# Fitting a helical minibinder to a bacterial HTH HARE-type domain

An arginine stood out in the site studied here, a positive charge reaching from a strand alongside a tryptophan and a tyrosine. Next to it lay a helix with exposed leucine and methionine side chains. This surface belonged to the target, a bacterial HTH HARE-type domain-containing protein, and its partner was an 87-residue minibinder. All structures and binding outcomes below were computed predictions, not measurements.

Target sequence: MENNAQKIAEQIKNLVDELATMSGGVSIKKQKTQKRESASLPKGATGALTLLTEDGFFDAPRDIATIMEKLKEIGRYYPQTSISMNLLNLTKRRIFNRLKDKDTKNWLYVLRK

Starting binder: SSRRILMRLFREFRRLLRRVRRRRRRRGEDEDDVEMYMEVLNIIENEPELNLANQIRAFRNLIKSAAEDFPEYAEEFREVLRRLRRL

Backbone model:
Amino acid sequence: MENNAQKIAEQIKNLVDELATMSGGVSIKKQKTQKRESASLPKGATGALTLLTEDGFFDAPRDIATIMEKLKEIGRYYPQTSISMNLLNLTKRRIFNRLKDKDTKNWLYVLRK
Amino acid sequence: SSRRILMRLFREFRRLLRRVRRRRRRRGEDEDDVEMYMEVLNIIENEPELNLANQIRAFRNLIKSAAEDFPEYAEEFREVLRRLRRL
């Protein structure tokens, strides 16, 4: 059993106990499976915004500055241009809504539900 | 120079967006999408760490998107895109 170095190649892919041996031992790496799912998201700013969306970050309206700060907290650094283009695309595809904050006049972005 | 041509194309794109906005105002229509395009253009134009190639690529994508969203001006947006591709 051993050594995750390479085997990790295998093991990590699912990291589940023998308990899960039924669903085929192939799924023992469930924890890794979950991690692997995250790793299969699109790269770059699109993937990062998808992660934030899945975590519920966009369940409340957020302005660009707050979005960029949140990305920095999780170690993701993108030019504002990249974030802005992604927000435009998400809004255009009606995945996000855009709201204007009455007090600050900043645009806020929120997951459309 | 390429940068001079790019700056002229930024001005042309902004002029087109202002025409879209005026049309929306005359018809009492929503202007929020047009304002978003203006904001994104300003970001592309003014981001200090964006090199010329990346500005051109971002601007190209923005123009394509505008041609889709503002079909009454699609040919004019496509002309800006054609001139940009020569860079």

The binder's second helix supplied most of the starting interface, running from the target's Arg98, across Leu88 and Met85, to Thr81. The following loop met target Pro79, Gln80 and Thr81, while the third helix reached Met85 and Lys92. Each round applied mutations to the working design, the best one up to that point, and was compared with it.

## Round 1: D32L+L50F+D69E

D32L+L50F+D69E came out behind in the prediction. In the binder, Asp32 of helix 2 had made a backbone hydrogen bond with target Arg98, loop residue Leu50 had rested against Thr81, and Asp69 of helix 3 had touched Lys92. The variant could not be placed reliably, and no single mutation could be blamed.

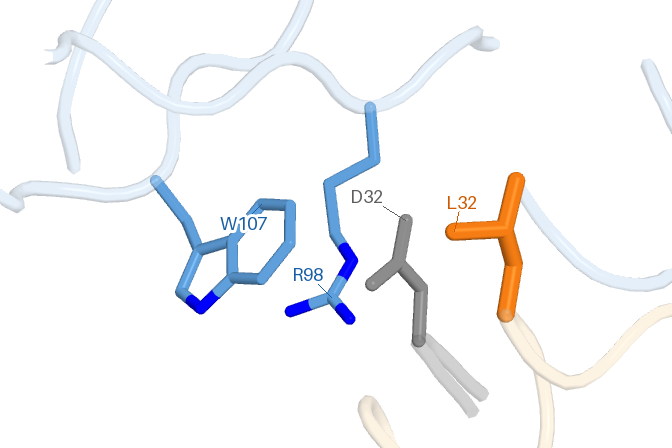
D32L near target Arg98 and Trp107, with the old side chain gray, the new one orange and target residues blue. Each close-up shows one of several predicted models, with close polar atoms joined by dashes; some don't hold up in repeat predictions, and the text doesn't count them.

## Round 2: M36L

M36L was expected to reduce affinity. The binder's Met36, on helix 2, had nestled among target Leu87, Leu88, Arg98 and Tyr109, but with leucine no convincing arrangement emerged. Leucine is similarly hydrophobic but shorter and branched, so reach and flexibility may have mattered.

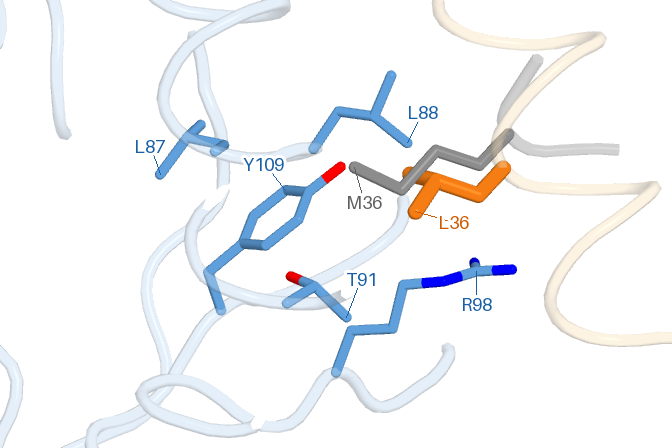
M36L with target Leu87, Leu88, Thr91, Arg98 and Tyr109.

## Round 3: S65A

S65A came out about level in the prediction and was not kept. Binder Ser65, on helix 3, had hydrogen-bonded to target Lys92, whereas alanine, lacking the hydroxyl, only grazed it. That bond apparently contributed little.

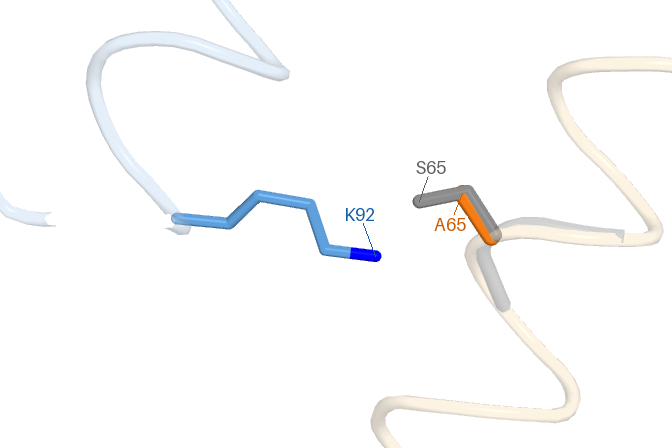
S65A beside target Lys92, with the old binder laid onto the new pose.

## Round 4: E35M+E47D+L62M

The prediction put E35M+E47D+L62M behind the working design. In the binder's loop, Glu47 had touched target Pro79 and hydrogen-bonded to the Gln80 and Thr81 backbone and the Thr81 side chain. Asp47 still touched and bonded to Thr81, but without the backbone bonds. Binder position 35 still skimmed target Arg98, and position 62 still met Met85. The effects of the three mutations could not be separated here.

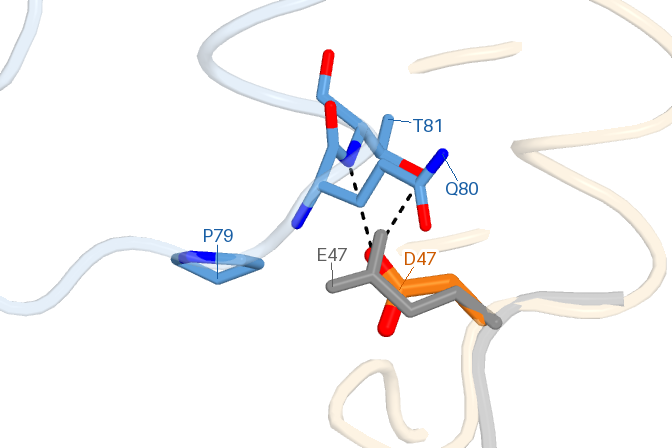
E47D near target Pro79, Gln80 and Thr81, with the old binder laid onto the new pose.

## Round 5: A58K

With A58K, affinity was expected to fall. Binder Ala58, on helix 3, had lightly brushed target Thr81 and Met85, and the lysine variant found no dependable placement. A long, charged side chain may have been hard to accommodate there.

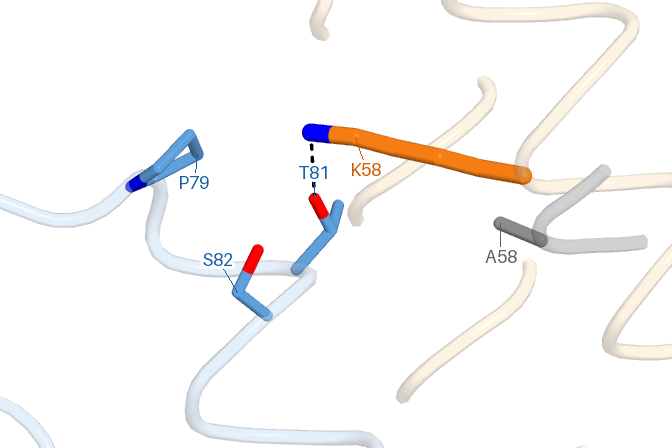
A58K with target Pro79, Thr81 and Ser82.

## Round 6: I43L

I43L came out behind in the prediction. Like the isoleucine it replaced on binder helix 2, leucine lay against target Gln80 and Thr81. However, binder Glu47 lost its contact with Pro79 and its bonds to the target backbone. Moving the side chain's branch point seemed to disturb the neighboring loop.

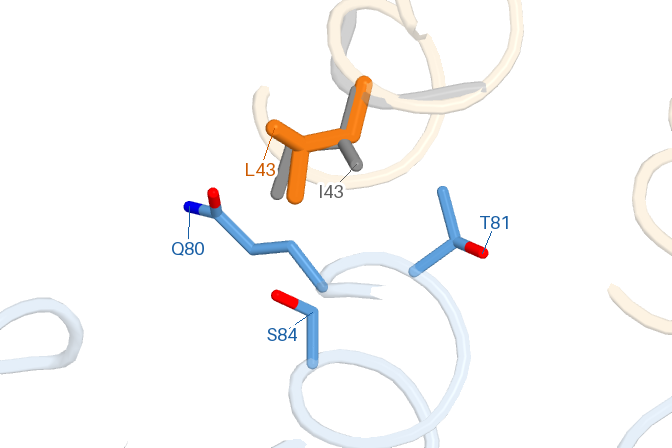
I43L near target Gln80, Thr81 and Ser84, with the old binder laid onto the new pose.

## Round 7: M36V+L50I+E68R

Together, M36V+L50I+E68R were expected to reduce affinity. Binder Val36 reached only target Leu88, Ile50 lost steady contact with Thr81, and Arg68 gave up the salt bridge that Glu68 had made from helix 3 to Lys92. The binder shifted, gaining some contacts along helix 2 but losing others, including the salt bridge from its Glu39 to target Arg98. Any of the mutations could have contributed.

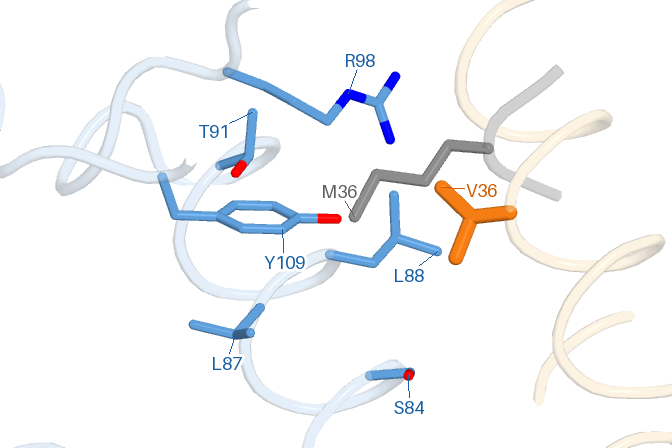
M36V with target Ser84, Leu87, Leu88, Thr91, Arg98 and Tyr109.

## Round 8: M36E

M36E fell behind in the prediction. No trustworthy complex was obtained once glutamate replaced binder Met36. Although target Arg98 offered an opposite charge, placing a carboxylate against Leu87 and Leu88 probably cost more than that attraction could repay.

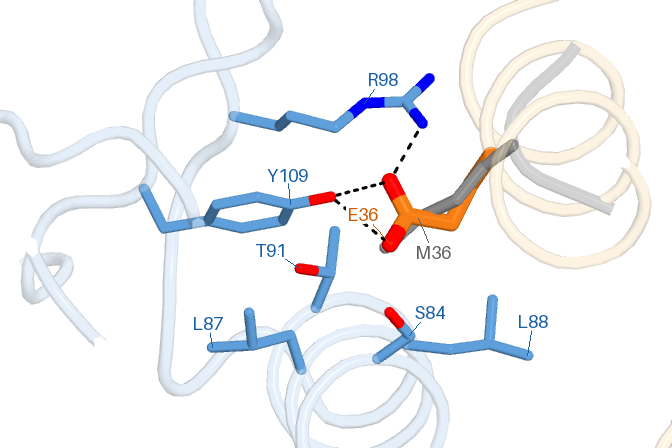
M36E among target Ser84, Leu87, Leu88, Thr91, Arg98 and Tyr109.

## Round 9: M36D

M36D was expected to reduce affinity sharply. The binder again lacked a reliable placement. Aspartate carries glutamate's charge on a shorter chain, so it plausibly combined a mismatch against the target's leucines with too little reach to replace methionine.

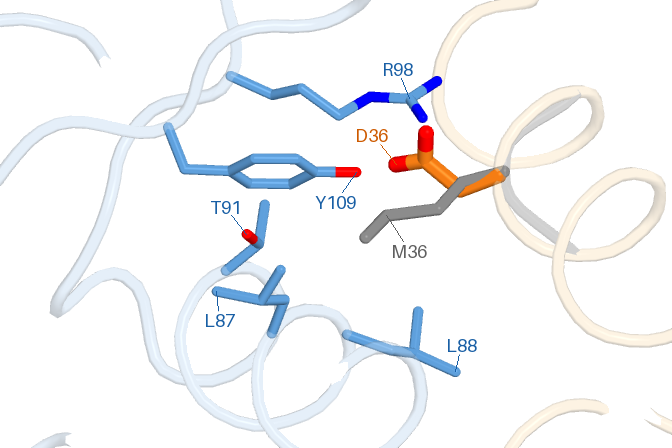
M36D laid onto the earlier design's pose, near target Leu87, Leu88, Thr91, Arg98 and Tyr109.

## Round 10: E47D

E47D alone came out far ahead in the prediction and became the working design. Binder Asp47 gave up glutamate's contacts with target Pro79 and Gln80 but kept hydrogen bonds to the backbone and side chain of Thr81. Meanwhile, binder Glu49 and Leu50 settled against Pro79.

Aspartate is well suited to accepting bonds from the free backbone NH groups at the start of a helix, and its shorter reach may have drawn the loop closer. The result also suggested that round 4 had suffered from including E35M, L62M or both.

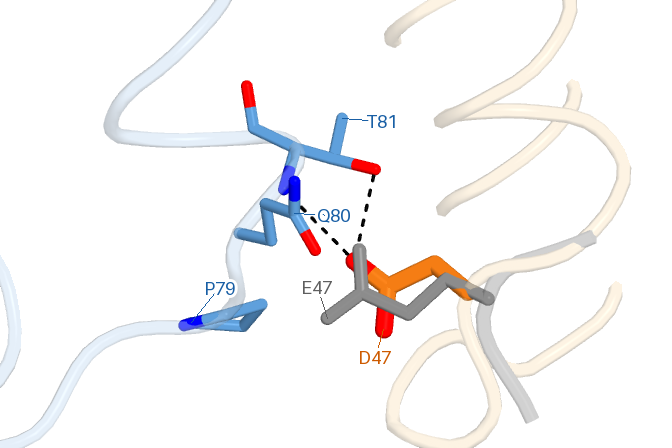
E47D beside target Pro79, Gln80 and Thr81, with the old binder laid onto the new pose.

## Round 11: I43V

I43V was expected to enhance affinity and was carried forward with E47D. Valine preserved the contacts with target Gln80 and Thr81, while binder Asp32 gained a salt bridge to Arg98 and binder Val40 gained contact with Ser84. Unlike leucine, valine keeps isoleucine's branch near the backbone, and its smaller size perhaps let the helix sit more snugly.

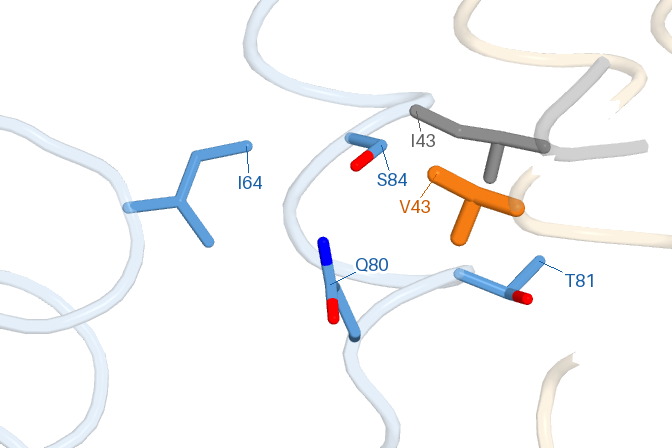
I43V with target Ile64, Gln80, Thr81 and Ser84.

## Round 12: E49K

The charge reversal E49K came out behind in the prediction. Lysine in the binder's loop still leaned on target Pro79, as glutamate had, but the distant salt bridge from binder Asp32 to target Arg98 disappeared. The local contacts did not explain the result.

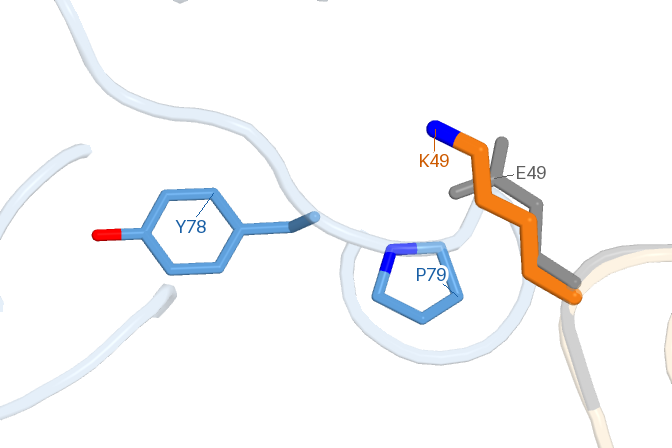
E49K beside target Tyr78 and Pro79.

## Round 13: E39D+L50I+A58L

A large reduction in affinity was expected from E39D+L50I+A58L. Binder Glu39 had paired with target Arg98 and hydrogen-bonded to Trp107, Leu50 had covered Pro79 and Thr81, and Ala58 had skimmed Thr81 and Met85. Lost reach at 39 or crowding at 58 were plausible causes, but no credible complex was available to check.

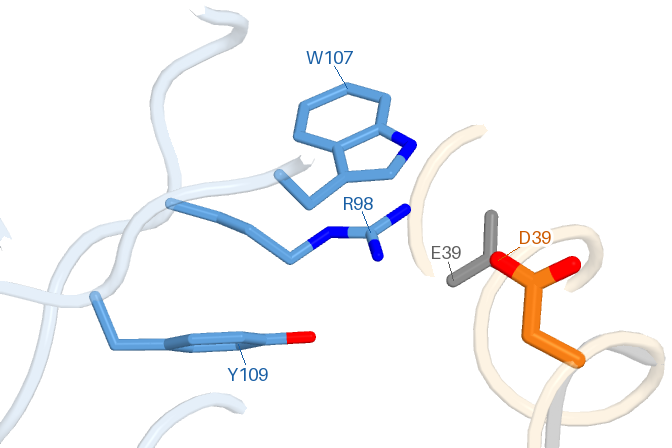
E39D laid onto the earlier design's pose, near target Arg98, Trp107 and Tyr109.

## Round 14: E39V+E49L+E68D

E39V+E49L+E68D landed far behind in the prediction. Binder Val39 could make none of glutamate's polar bonds and merely grazed target Trp107. Leu49 still met target Pro79, and Asp68 kept the salt bridge to Lys92. The binder moved, parting its Asp32 from Arg98 and its Met36 from Thr91. Losing Glu39 seemed the likeliest cause, though it was not tested alone.

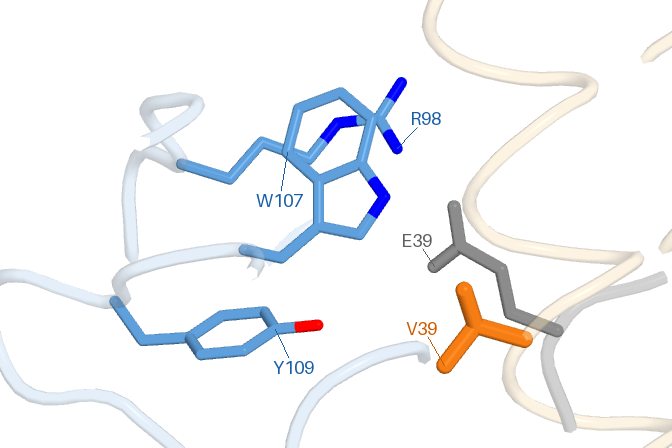
E39V with target Arg98, Trp107 and Tyr109.

## Round 15: L50F+A58V+L62A

L50F+A58V+L62A was expected to reduce affinity greatly. The original binder residues had lain over target Pro79, Thr81 and Met85, and the variant had no well-defined position. Extra bulk at 50 and 58, combined with a gap at 62, may have spoiled the fit.

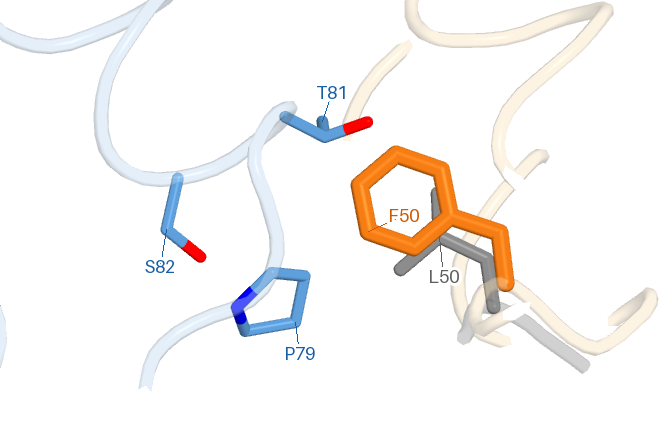
L50F laid onto the earlier design's pose, near target Pro79, Thr81 and Ser82.

## Round 16: R26A+M36Q+Y37H

R26A+M36Q+Y37H came out ahead in the prediction, and all three joined the working design. Binder Gln36 retained methionine's contacts with target Leu88, Thr91 and Arg98 but let go of Leu87 and Tyr109. His37 rested on Leu88 as tyrosine had, and binder Val43 gained contact with Ser84. Position 26, on binder helix 1, made no lasting target contact before or after.

Glutamine is long, flexible and uncharged like methionine, which may explain why it was accommodated. The gain could not be credited to any one mutation.

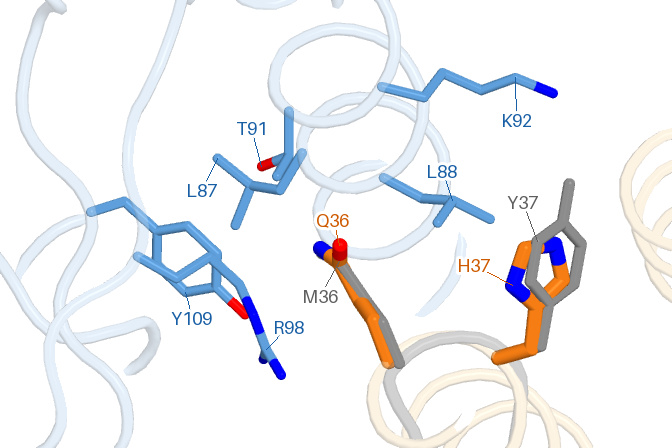
M36Q+Y37H with target Leu87, Leu88, Thr91, Lys92, Arg98 and Tyr109.

## Round 17: Q36M+D47E+R57A

The prediction placed Q36M+D47E+R57A behind. Binder Met36 recovered target Leu87 and Tyr109, and Glu47 recovered Pro79 and Gln80, while position 57 on helix 3 remained without a steady partner. The binder shifted, its Glu49 leaving Pro79 and its Ile5 meeting target Leu15, Glu18 and Leu19. Added contacts thus did not guarantee a better prediction. Given round 10, undoing E47D was a reasonable suspect.

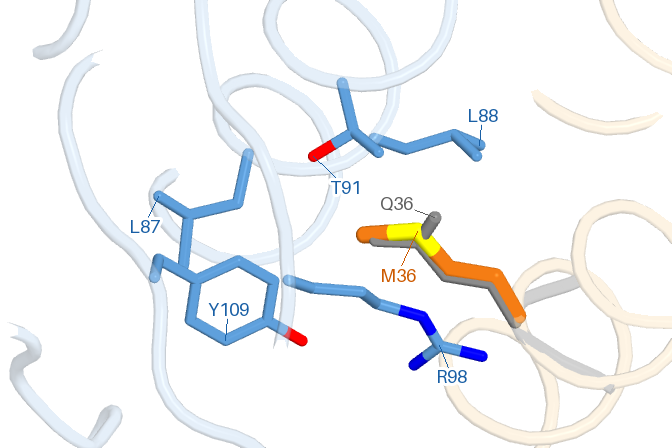
Q36M near target Leu87, Leu88, Thr91, Arg98 and Tyr109, with the old binder laid onto the new pose.

## Round 18: V40I

V40I was expected to reduce affinity. On binder helix 2, isoleucine met target Ser84, Met85 and Leu88 just as valine had. Binder Ile44 gained contact with Thr81, but Val43 left Ser84 and Asp47 lost its hydrogen bonds to Thr81. The extra carbon may have nudged the helix enough to unseat the loop.

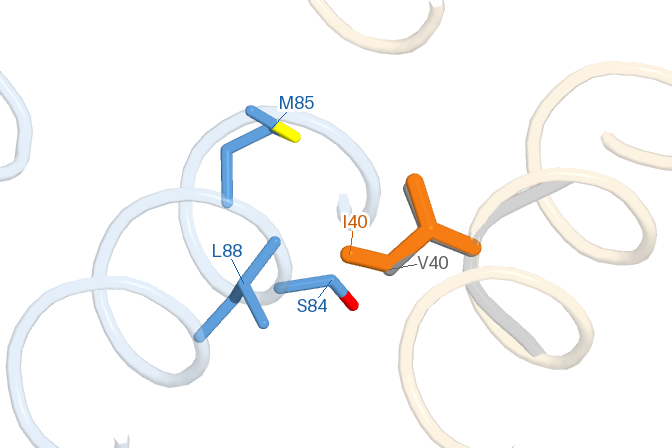
V40I near target Ser84, Met85 and Leu88, with the old binder laid onto the new pose.

## Round 19: E35D

E35D left predicted affinity essentially unchanged and was not adopted. Either acid on binder helix 2 only brushed target Arg98, and a new backbone hydrogen bond between binder Asp32 and that arginine brought no evident benefit.

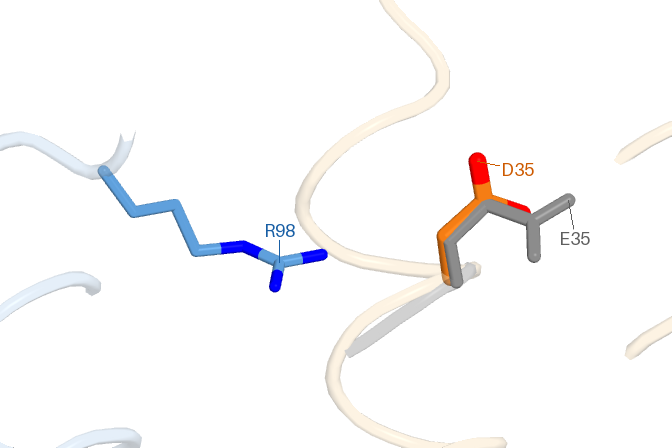
E35D beside target Arg98.

## The final design: R26A+M36Q+Y37H+I43V+E47D

The best design overall was the one from round 16. It came out far ahead of the starting binder in the prediction, with a confidently modeled interface.

Final binder: SSRRILMRLFREFRRLLRRVRRRRRARGEDEDDVEQHMEVLNVIENDPELNLANQIRAFRNLIKSAAEDFPEYAEEFREVLRRLRRL

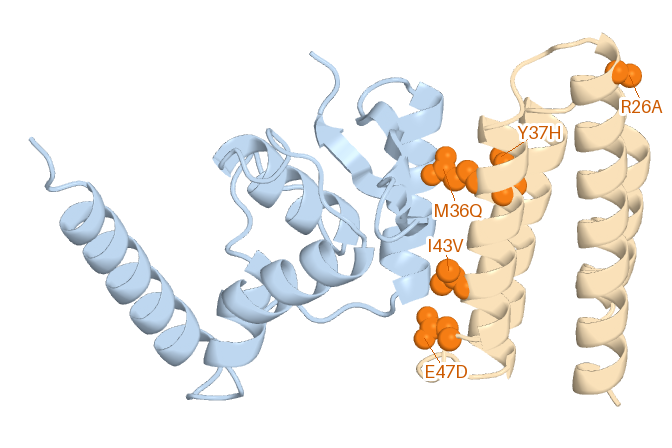
The whole final complex, with the target pale blue, the binder pale orange and side chains that differ from the start as orange spheres.

## What this target wants from a binder

The predictions favored acidic anchors at both ends of the interface. At one end, a short aspartate at binder position 47 bonded to target Thr81, with Glu49 and Leu50 against Pro79. At the other, binder Asp32 and Glu39 paired with target Arg98, and Glu39 also reached Trp107.

Between them, the preference was for compact valines at binder positions 40 and 43, lying along the target helix, and a long, uncharged glutamine or methionine at 36, beside target Leu88 and Arg98. A ring at binder position 37 also covered Leu88, and binder Leu62 covered Met85. Binder Glu68 and Asp69 paired with target Lys92, while positions 35 and 65 tolerated modest changes.

The predictions argued against acids or shorter, branched side chains at binder position 36, extra bulk at 40 or 43, and lysine at 49 or 58. Replacing Glu39, Leu50 or Leu62 also looked risky, although that evidence came only from combined mutations.